Biochemist: How does a small protein cover exposed aromatic rings while accommodating the glutamates and open backbone around them? That is the problem at this site on leucyl/phenylalanyl-tRNA--protein transferase from Actinomycetota.

The target sequence is: MRHDRAAEPTEFPDARLAPGDAPLAFGGAITPSTLAAAYRRGIFPWPVEGTTTWWSPDPRGVLPLEALRVSRSLRRTLRRAGWRCTTDTATAAVIAECASGRPEGTWITPEMAEAYDALRHSPVGRTAVHSVEVWDTEGGLVGGLYGVAVGAVFSGESMFHRATDASKVALVDLVRRLGERGFELIDVQLPTRHLASLGARTVRRSAFLAEIERLRDVATGWPLEAWEPATDHEAVRGLRGRTTR

The starting minibinder, of 73 residues, is: IRFDTDIDSSSLRKLVKALEKRADITRNPIDFRRLLGIARALLRYFEEQGDDEAVKAIKKLIKKLEEFLEEEE

Folding the sequences together gives this model.
């Protein structure tokens, strides 16, 4: 009889059979290879008190790229703030800002941060970490997000803002970049009311897992160009079709 | 649910205490749902172990988490 421990970091239980509202597994190391194996199967970690829990919820939260909603006030911010969006220039700072929203505790452990850092620098199985940074006119980091690209799916991990709308600006920039490179879907695991207001919805886990299987090996590039929304009038004008009342 | 070979009852009792603490400081409904899911999995584990004291503590935690989710709406 085979010892499951030896294969556990790269072999997970079938996510299609997992509980919809509870972990499918406890324990195991968080490494670049275990993260890649997990994300490629629609599974993500949530460490708590030295114990990793692994999840594949049903229903699953997603944000289809075409579903992004951009309010009139957000379009105004895009036109007027003068902010600059970059990618992968301050990933560690973005992760730290996302974690600091809870001054006495964070779900991002040193082990997890180290594994994300490794995936930022060296992809494993078409799985890589990327960030978006939003900079104000004085060069201050006022918002951002980070996540895990798995082929043509982007699993959003967390976002933060220090200025009103800055995390939403980061999300607009992300959706633009993903669309230019043939991504189709943002995985948001479990949508918040905030993300629902931006167009996130739930789907049956079986449908999400079918998309992961279809998209996880699609070759995509990661666009590196900075974006200044206030100077890109055509792109911002094109967002009018995403505004609903 | 699969428990890694390094996971034992002692580590899981520590996890129950950690969940109690997290429930007191958590404001995010998504995190409450995650804590609730973990608590329910641990309930089944300790029921199988016959640990009545852990079972009672976890049931109390589950009720507390469910109440927080109702109040967050």
């Amino acid at each position: 009889m085979r010892h499951d421990r030896a294969a556990e970091p790269t072999e997970f239980p079938d996510a299609r059979l997992a509980p919809g509202d509870a972990p499918l597994a406890f324990g195991g190391a968080i490494t670049p290879s275990t993260l890649a194996a997990a994300y490629r199967r629609g599974i993500f970690p949530w460490p708590v008190e030295g114990t990793t829990t692994w999840w594949s919820p049903d229903p699953r939260g997603v944000l289809p790229l075409e579903a992004l909603r951009v309010s009139r006030s957000l379009r105004r911010t895009l036109r007027r703030a003068g902010w600059r969006c970059t990618t992968d220039t301050a990933t560690a700072a973005v992760i730290a800002e996302c974690a600091s929203g809870r001054p006495e505790g964070t779900w991002i452990t040193p082990e997890m941060a180290e594994a994300y850092d490794a995936l930022r620098h060296s992809p494993v199985g078409r799985t890589a970490v990327h960030s978006v940074e939003v900079w104000d006119t004085e060069g201050g980091l006022v918002g951002g997000l980070y996540g895990v690209a798995v082929g043509a799916v982007f699993s959003g991990e967390s976002m933060f803002h220090r200025a009103t709308d800055a995390s939403k600006v980061a999300l607009v920039d992300l959706v633009r970049r993903l669309g230019e490179r043939g991504f189709e879907l943002i995985d948001v695991q479990l949508p918040t009311r905030h993300l629902a207001s931006l167009g996130a919805r739930t789907v049956r886990r079986s449908a999400f897992l079918a998309e992961i299987e279809r998209l996880r090996d699609v070759a995509t590039g990661w666009p590196l160009e900075a974006w200044e929304p206030a100077t890109d009038h055509e792109a911002v004008r094109g967002l009018r079709g995403r505004t609903t009342r | 649910i699969r428990f890694d070979t390094d996971i034992d009852s002692s580590s899981l009792r520590k996890l129950v205490k950690a969940l109690e603490k997290r429930a007191d400081i958590t404001r995010n409904p998504i995190d409450f749902r995650r804590l609730l899911g973990i608590a329910r999995a641990l309930l089944r584990y300790f029921e199988e172990q016959g640990d009545d004291e852990a079972v009672k503590a976890i049931k109390k935690l589950i009720k507390k988490l469910e109440e927080f989710l109702e109040e967050e709406e």

Structural biologist: Everything we say about structures and binding comes from computed predictions, not measurements. Each step makes replacements in the best design so far, and the residues they touch belong to the target.

Biochemist: Take I1M, A18V and L42I. The binder's I1 touches target P19 and F26, A18 touches E49, and L42 touches F26. Is predicted binding diminished in this variant?

Structural biologist: Yes, diminished. The binder shifts, M1 moves to target E11, F12, G28 and W54, and I42 only grazes F26. Binder R2 loses backbone hydrogen bonds, which may contribute.

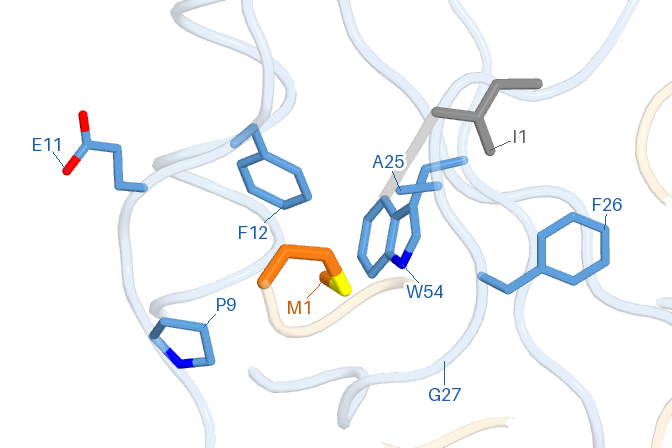
I1M near target E11, F12, F26 and W54, with the old binder laid onto the new pose, the old side chain gray, the new orange and target residues blue. Each close-up shows one of several predicted models, with close polar atoms joined by dashes; the description keeps to bonds found in a majority of the models.

Biochemist: Next come R2F, R22H and R27E. Binder R2 hydrogen-bonds to the target backbone at E11, L24 and F26, R22 skims V48, and R27 has no lasting partner. Do these confer improved recognition?

Structural biologist: No, predicted recognition worsens. H22 reaches target W46 and E104, but F2 rests on F26 without those hydrogen bonds, possibly loosening the binder's N-terminal loop.

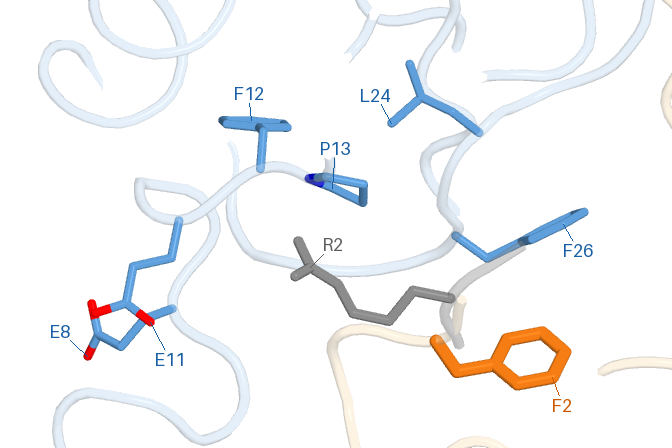
R2F beside target E11, P13, L24 and F26.

Biochemist: In the binder's second helix, R34 lies against target W46 and W55, and A41 against F26. With R34A and A41E, does it still hold on as well?

Structural biologist: No, it is predicted to hold on far less well, and no reliable pose emerges. Uncovering the tryptophans or putting a charge beside F26 could each be responsible.

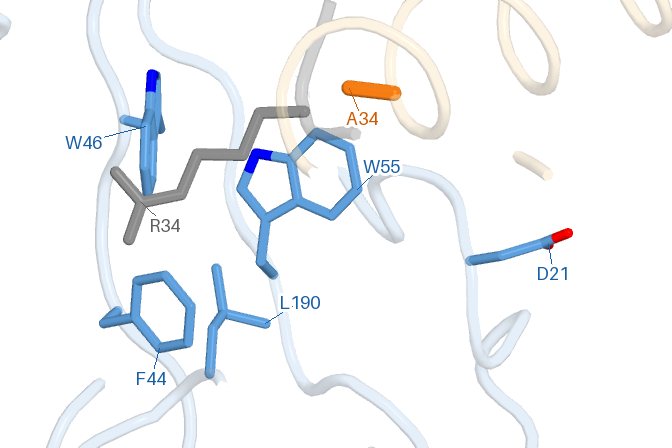
R34A with target F44, W46, W55 and L190.

Biochemist: I1E, I30L and L35I change residues touching target P19 and F26, L190, and W46, respectively. Is binding diminished?

Structural biologist: Yes, greatly, in the prediction. L30 keeps L190, but E1 has no stable contact and I35 scarcely reaches W46. The pose shifts and binder R2 loses its backbone pairing, suggesting disruption of both loop and helix contacts.

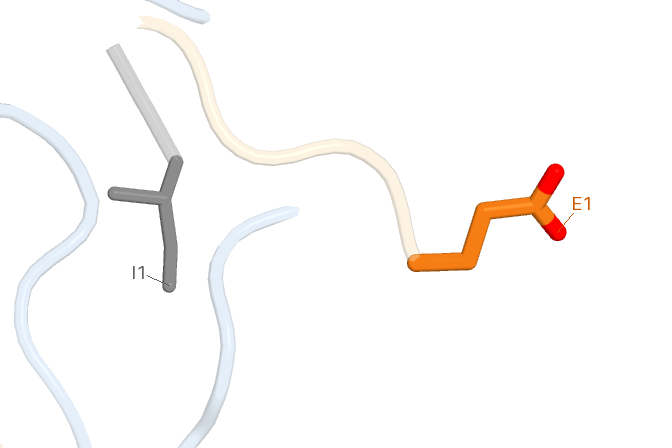
I1E, with the old binder laid onto the new pose.

Biochemist: Binder D4, in the N-terminal loop, forms a salt bridge with target R5 and pairs with the F26 backbone, while R34 covers W46 and W55. Do D4M and R34M improve recognition?

Structural biologist: Yes, predicted recognition improves, and both carry forward. M4 keeps the backbone bond and nestles against target F12, A25, F26 and G27, while M34 adds F44 to the tryptophans. Flexible, nonpolar methionine plausibly suits these aromatic surfaces, though neither replacement can be credited alone.

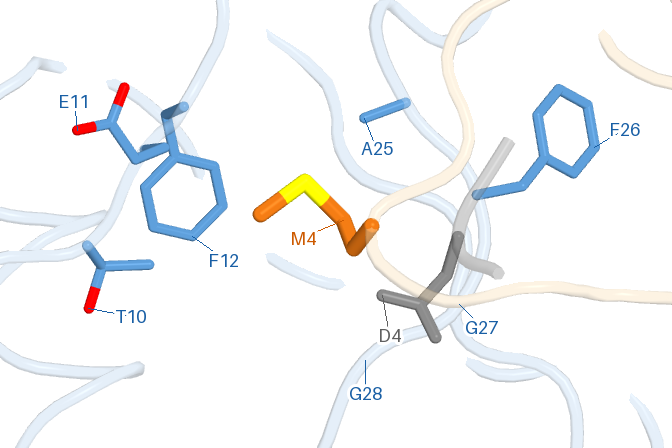
D4M among target F12, A25, F26 and G27.

Biochemist: Binder T5 brushes target F26 through G28, and R40 brushes D21. With T5G and R40K, does the design still hold on as well?

Structural biologist: Yes, about as well by prediction, and neither is kept. The binder's loop gains backbone hydrogen bonds but loses packing on target A25 and F26, perhaps an even trade.

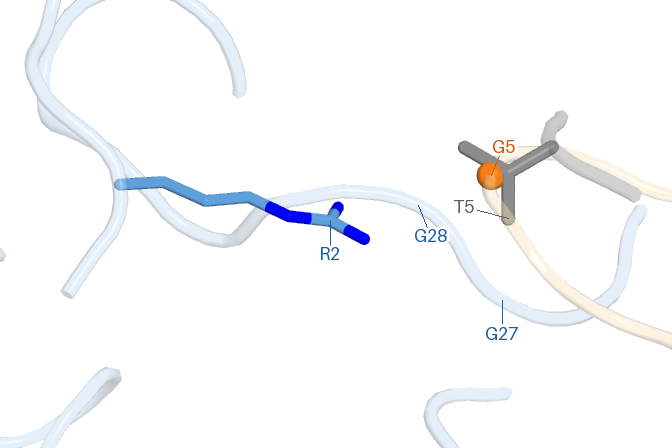
T5G near target R2, G27 and G28.

Biochemist: At the end of the binder's first helix, I25 leans on target E104, which T26 only grazes. Is binding diminished with I25V and T26S?

Structural biologist: No, predicted binding is essentially undiminished. The smaller residues make much the same contacts, so the missing carbons seem dispensable. The best design so far stays.

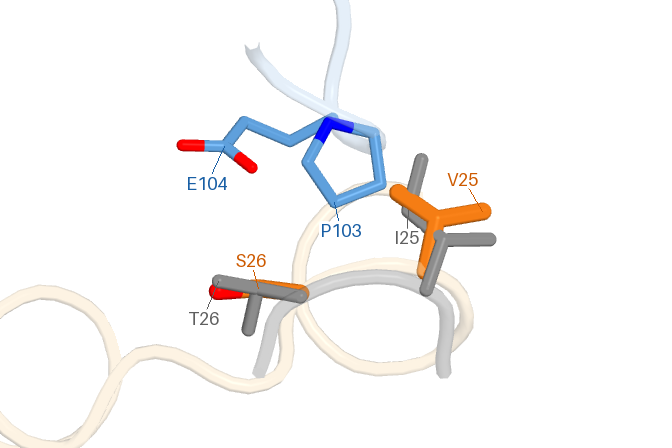
I25V and T26S beside target P103 and E104.

Biochemist: Consider L15Y, A18M and I38F. In the first helix, L15 touches target F26, V48 and T51, and A18 touches E49. In the second, I38 sits among P23, F26, W46, T53 and W55. Does recognition improve?

Structural biologist: No, modelled recognition worsens sharply. M18 retains E49, but Y15 loses V48, F38 trades W46 for V48, and the binder shifts. The rings may be too bulky for the original fit.

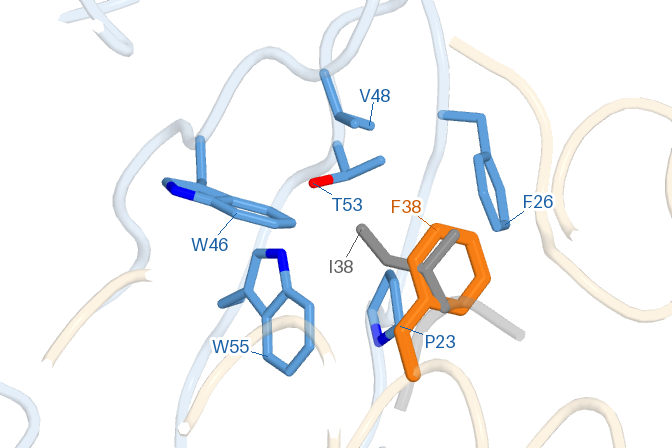
I38F among target P23, F26, W46, V48, T53 and W55.

Biochemist: Binder I7 rests on target F26, and the terminal E73 hardly reaches R193. With I7T and E73W, does it hold on as before?

Structural biologist: No, it is expected to hold on less well. T7 only skims F26, and W73 gains nothing substantial. Reduced nonpolar cover on F26 is one possible cause.

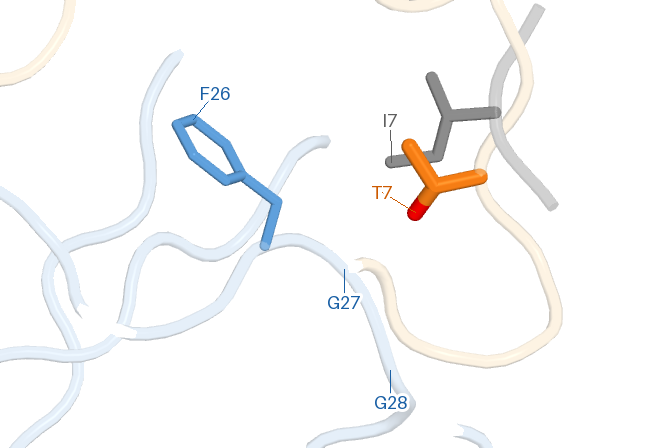
I7T beside target F26, G27 and G28.

Biochemist: I7L and L15Q both alter residues on target F26, with L15 also touching V48 and T51. Is binding diminished?

Structural biologist: Yes, predicted binding falls steeply. L7 finds no steady partner, and Q15 leaves F26 and V48 while hydrogen-bonding to target T51 and the E49 backbone. Those bonds apparently cannot repay the lost hydrophobic contact.

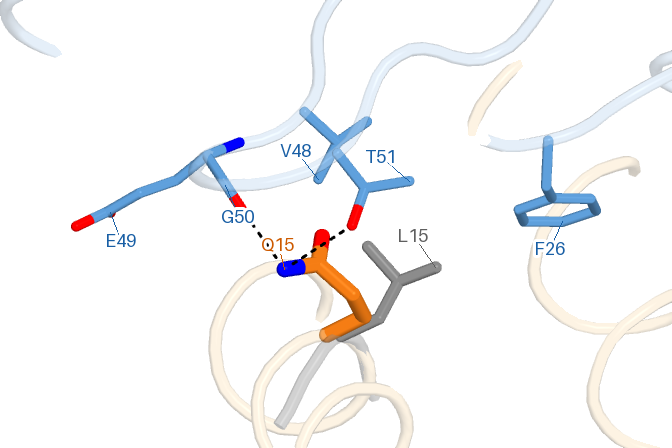
L15Q with target F26, V48, E49 and T51.

Biochemist: Now R2Y, F32H and A41S. Binder R2 touches target P13 and A25 and pairs with the F26 backbone, F32 has no regular partner, and A41 touches F26. Do they improve recognition?

Structural biologist: Yes, computed recognition improves, and all three join the best design so far. Y2 and S41 keep their predecessors' contacts, and H32 remains unengaged, so the contacts don't explain the gain.

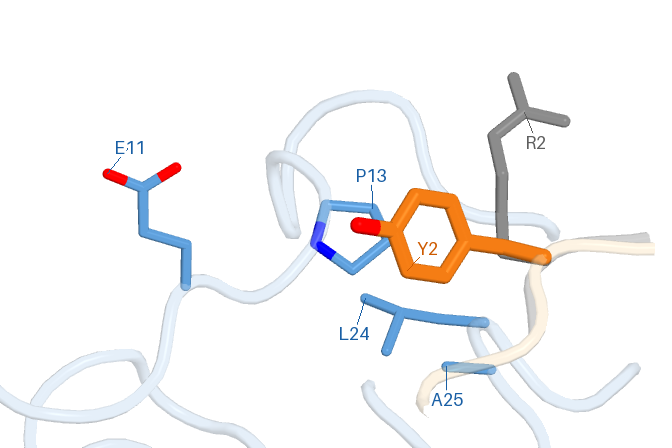
R2Y near target E11, P13, L24 and A25.

Biochemist: Binder M34 spans target F44, W46, W55 and L190, while I38 occupies the neighboring patch from P23 to W55. With M34L and I38F, does it still hold on as well?

Structural biologist: No, its predicted hold is much weaker. L34 loses F44, F38 leaves P23 and both tryptophans, and binder L15 comes off target F26 and V48. Both replacements are hydrophobic, so shape probably matters.

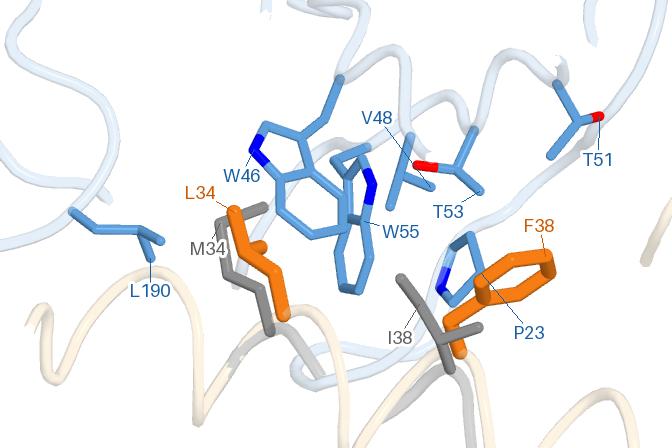
I38F and M34L with target P23, W46, T53, W55 and L190.

Biochemist: Binder D31, M34 and L35 all touch target W46, and D31 sits near the similarly charged E104. Is binding diminished with D31L, M34W and L35Y?

Structural biologist: Yes, diminished in the model. L31 removes that charge pairing, W34 keeps methionine's partners, and Y35 stays on W46. However, binder L19 and I25 lose target V48 and E104, so the added bulk may disturb the first helix.

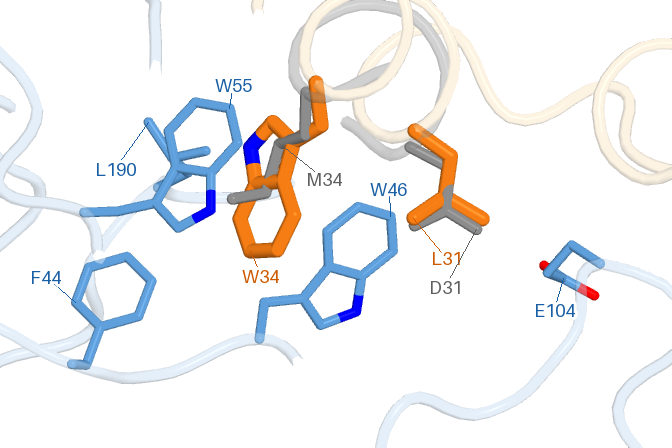
M34W and D31L near target F44, W46, W55, E104 and L190.

Biochemist: I38V, S41T and L42K alter the helical face on target F26, where I38 also reaches P23, T53 and both tryptophans. Does this step improve recognition?

Structural biologist: No, predicted recognition is far worse. T41 and K42 still touch F26, but V38 keeps only P23, and binder Y2 loses its contacts. Valine may underfill the space, and lysine brings charge to a nonpolar surface.

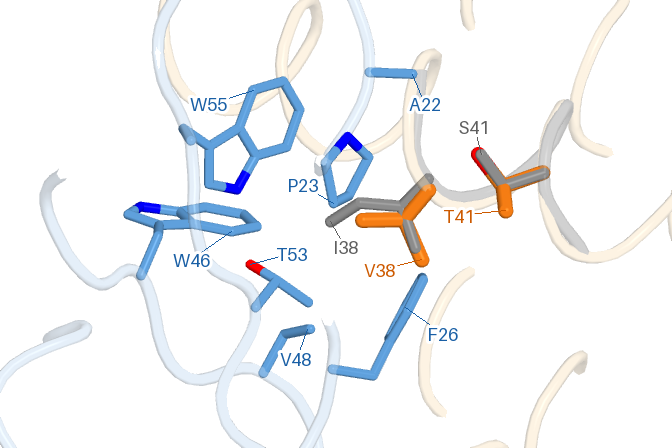
I38V and S41T with target P23, F26, W46, T53 and W55.

Biochemist: Binder I1 and I7 both lie on target F26. With I1T and I7V, does the design hold on as before?

Structural biologist: Yes, about as well in the prediction, though neither is carried forward. V7 only brushes F26, but T1 stays on it and hydrogen-bonds to the target's P23 backbone. Further bonds to target L24 and G28 may offset the lighter packing.

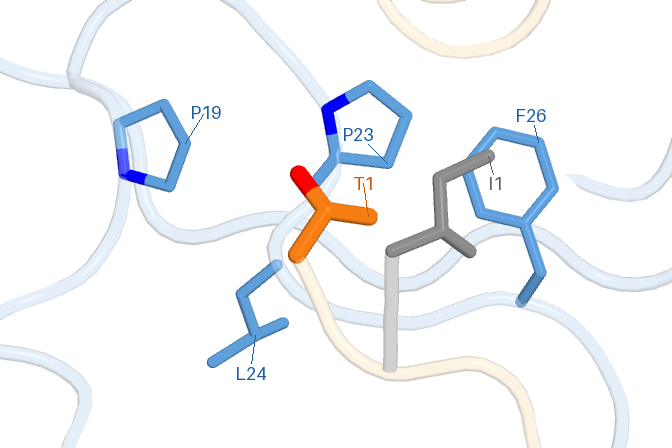
I1T beside target P19, P23, L24 and F26.

Biochemist: Binder L19 touches target V48, and I30 touches L190. Is binding diminished with L19F and I30S?

Structural biologist: Yes, computed binding is greatly diminished. F19 reaches V48 and E49, but S30 leaves L190. Binder L15 also loses target F26 and V48, and M34 loses F44, suggesting that both helices sit less snugly.

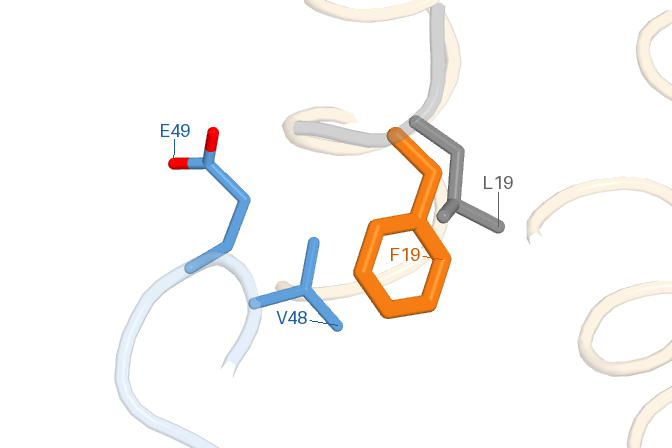
L19F next to target V48 and E49.

Biochemist: What about I30E and M34Q? Both old residues touch target L190, and M34 also covers F44, W46 and W55. Does recognition improve?

Structural biologist: No, it is predicted to worsen greatly. E30 moves to target T192, and Q34 hydrogen-bonds to W46 but loses F44. Stripping water from polar groups probably costs more than this patch returns.

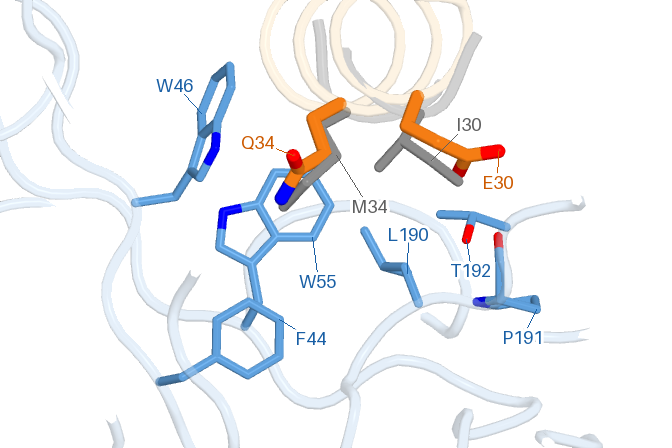
M34Q and I30E among target F44, W46, W55, L190 and T192.

Biochemist: In the second helix, binder R33 grazes target L190, and G37 lightly meets D21 through P23 and W55. With R33T and G37L, does it still hold on as well?

Structural biologist: No, it is modelled to hold on less well. T33 has no consistent contact, while L37 presses on D21 and W55. Leucine might crowd that aspartate, but the contacts offer no clear explanation.

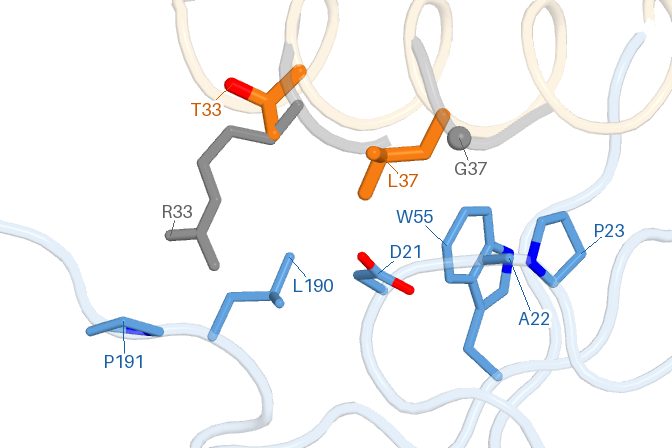
G37L and R33T near target D21, P23, W55 and L190.

Biochemist: Which design comes out best overall?

Structural biologist: The one carrying R2Y, D4M, F32H, R34M and A41S, which is predicted to bind far better than the start, with a confidently modelled interface.

Its sequence is: IYFMTDIDSSSLRKLVKALEKRADITRNPIDHRMLLGIARSLLRYFEEQGDDEAVKAIKKLIKKLEEFLEEEE

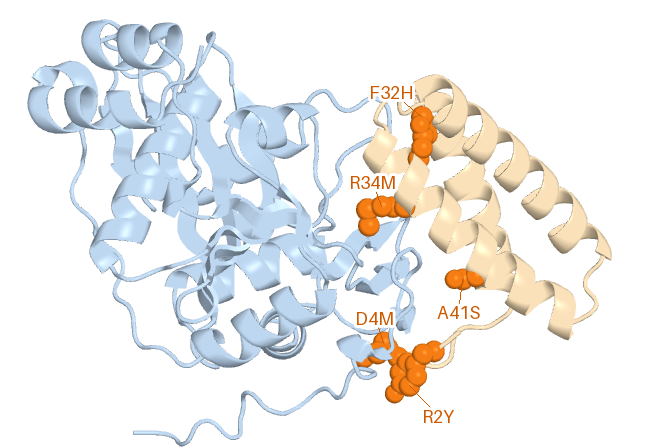
The whole final complex, with the target pale blue, the binder pale orange and side chains that differ from the start as orange spheres.

Biochemist: So what does this target want from a binder?

Structural biologist: The predictions favor closely fitted nonpolar cover on its aromatic residues. Around target F26, they favor a loop that pairs with the backbone through binder Y2 and M4, supported by aliphatic L15, I38 and L42 and a small residue at 41. Over target F44, W46, W55 and L190, they favor flexible methionine at binder position 34, flanked by I30, L35 and I38. Binder positions 5, 25, 26 and 40 tolerate the modest replacements tried.

They disfavor variants with rings at 15 or 38, a shorter side chain at 38, extra bulk at 19 or 37, polar replacements at 15, 30 or 34, or charge at 41 or 42. Because the replacements come in groups, these individual preferences remain inferences. Overall, the predictions favor preserving the helices' hydrophobic fit over trading it for a new hydrogen bond.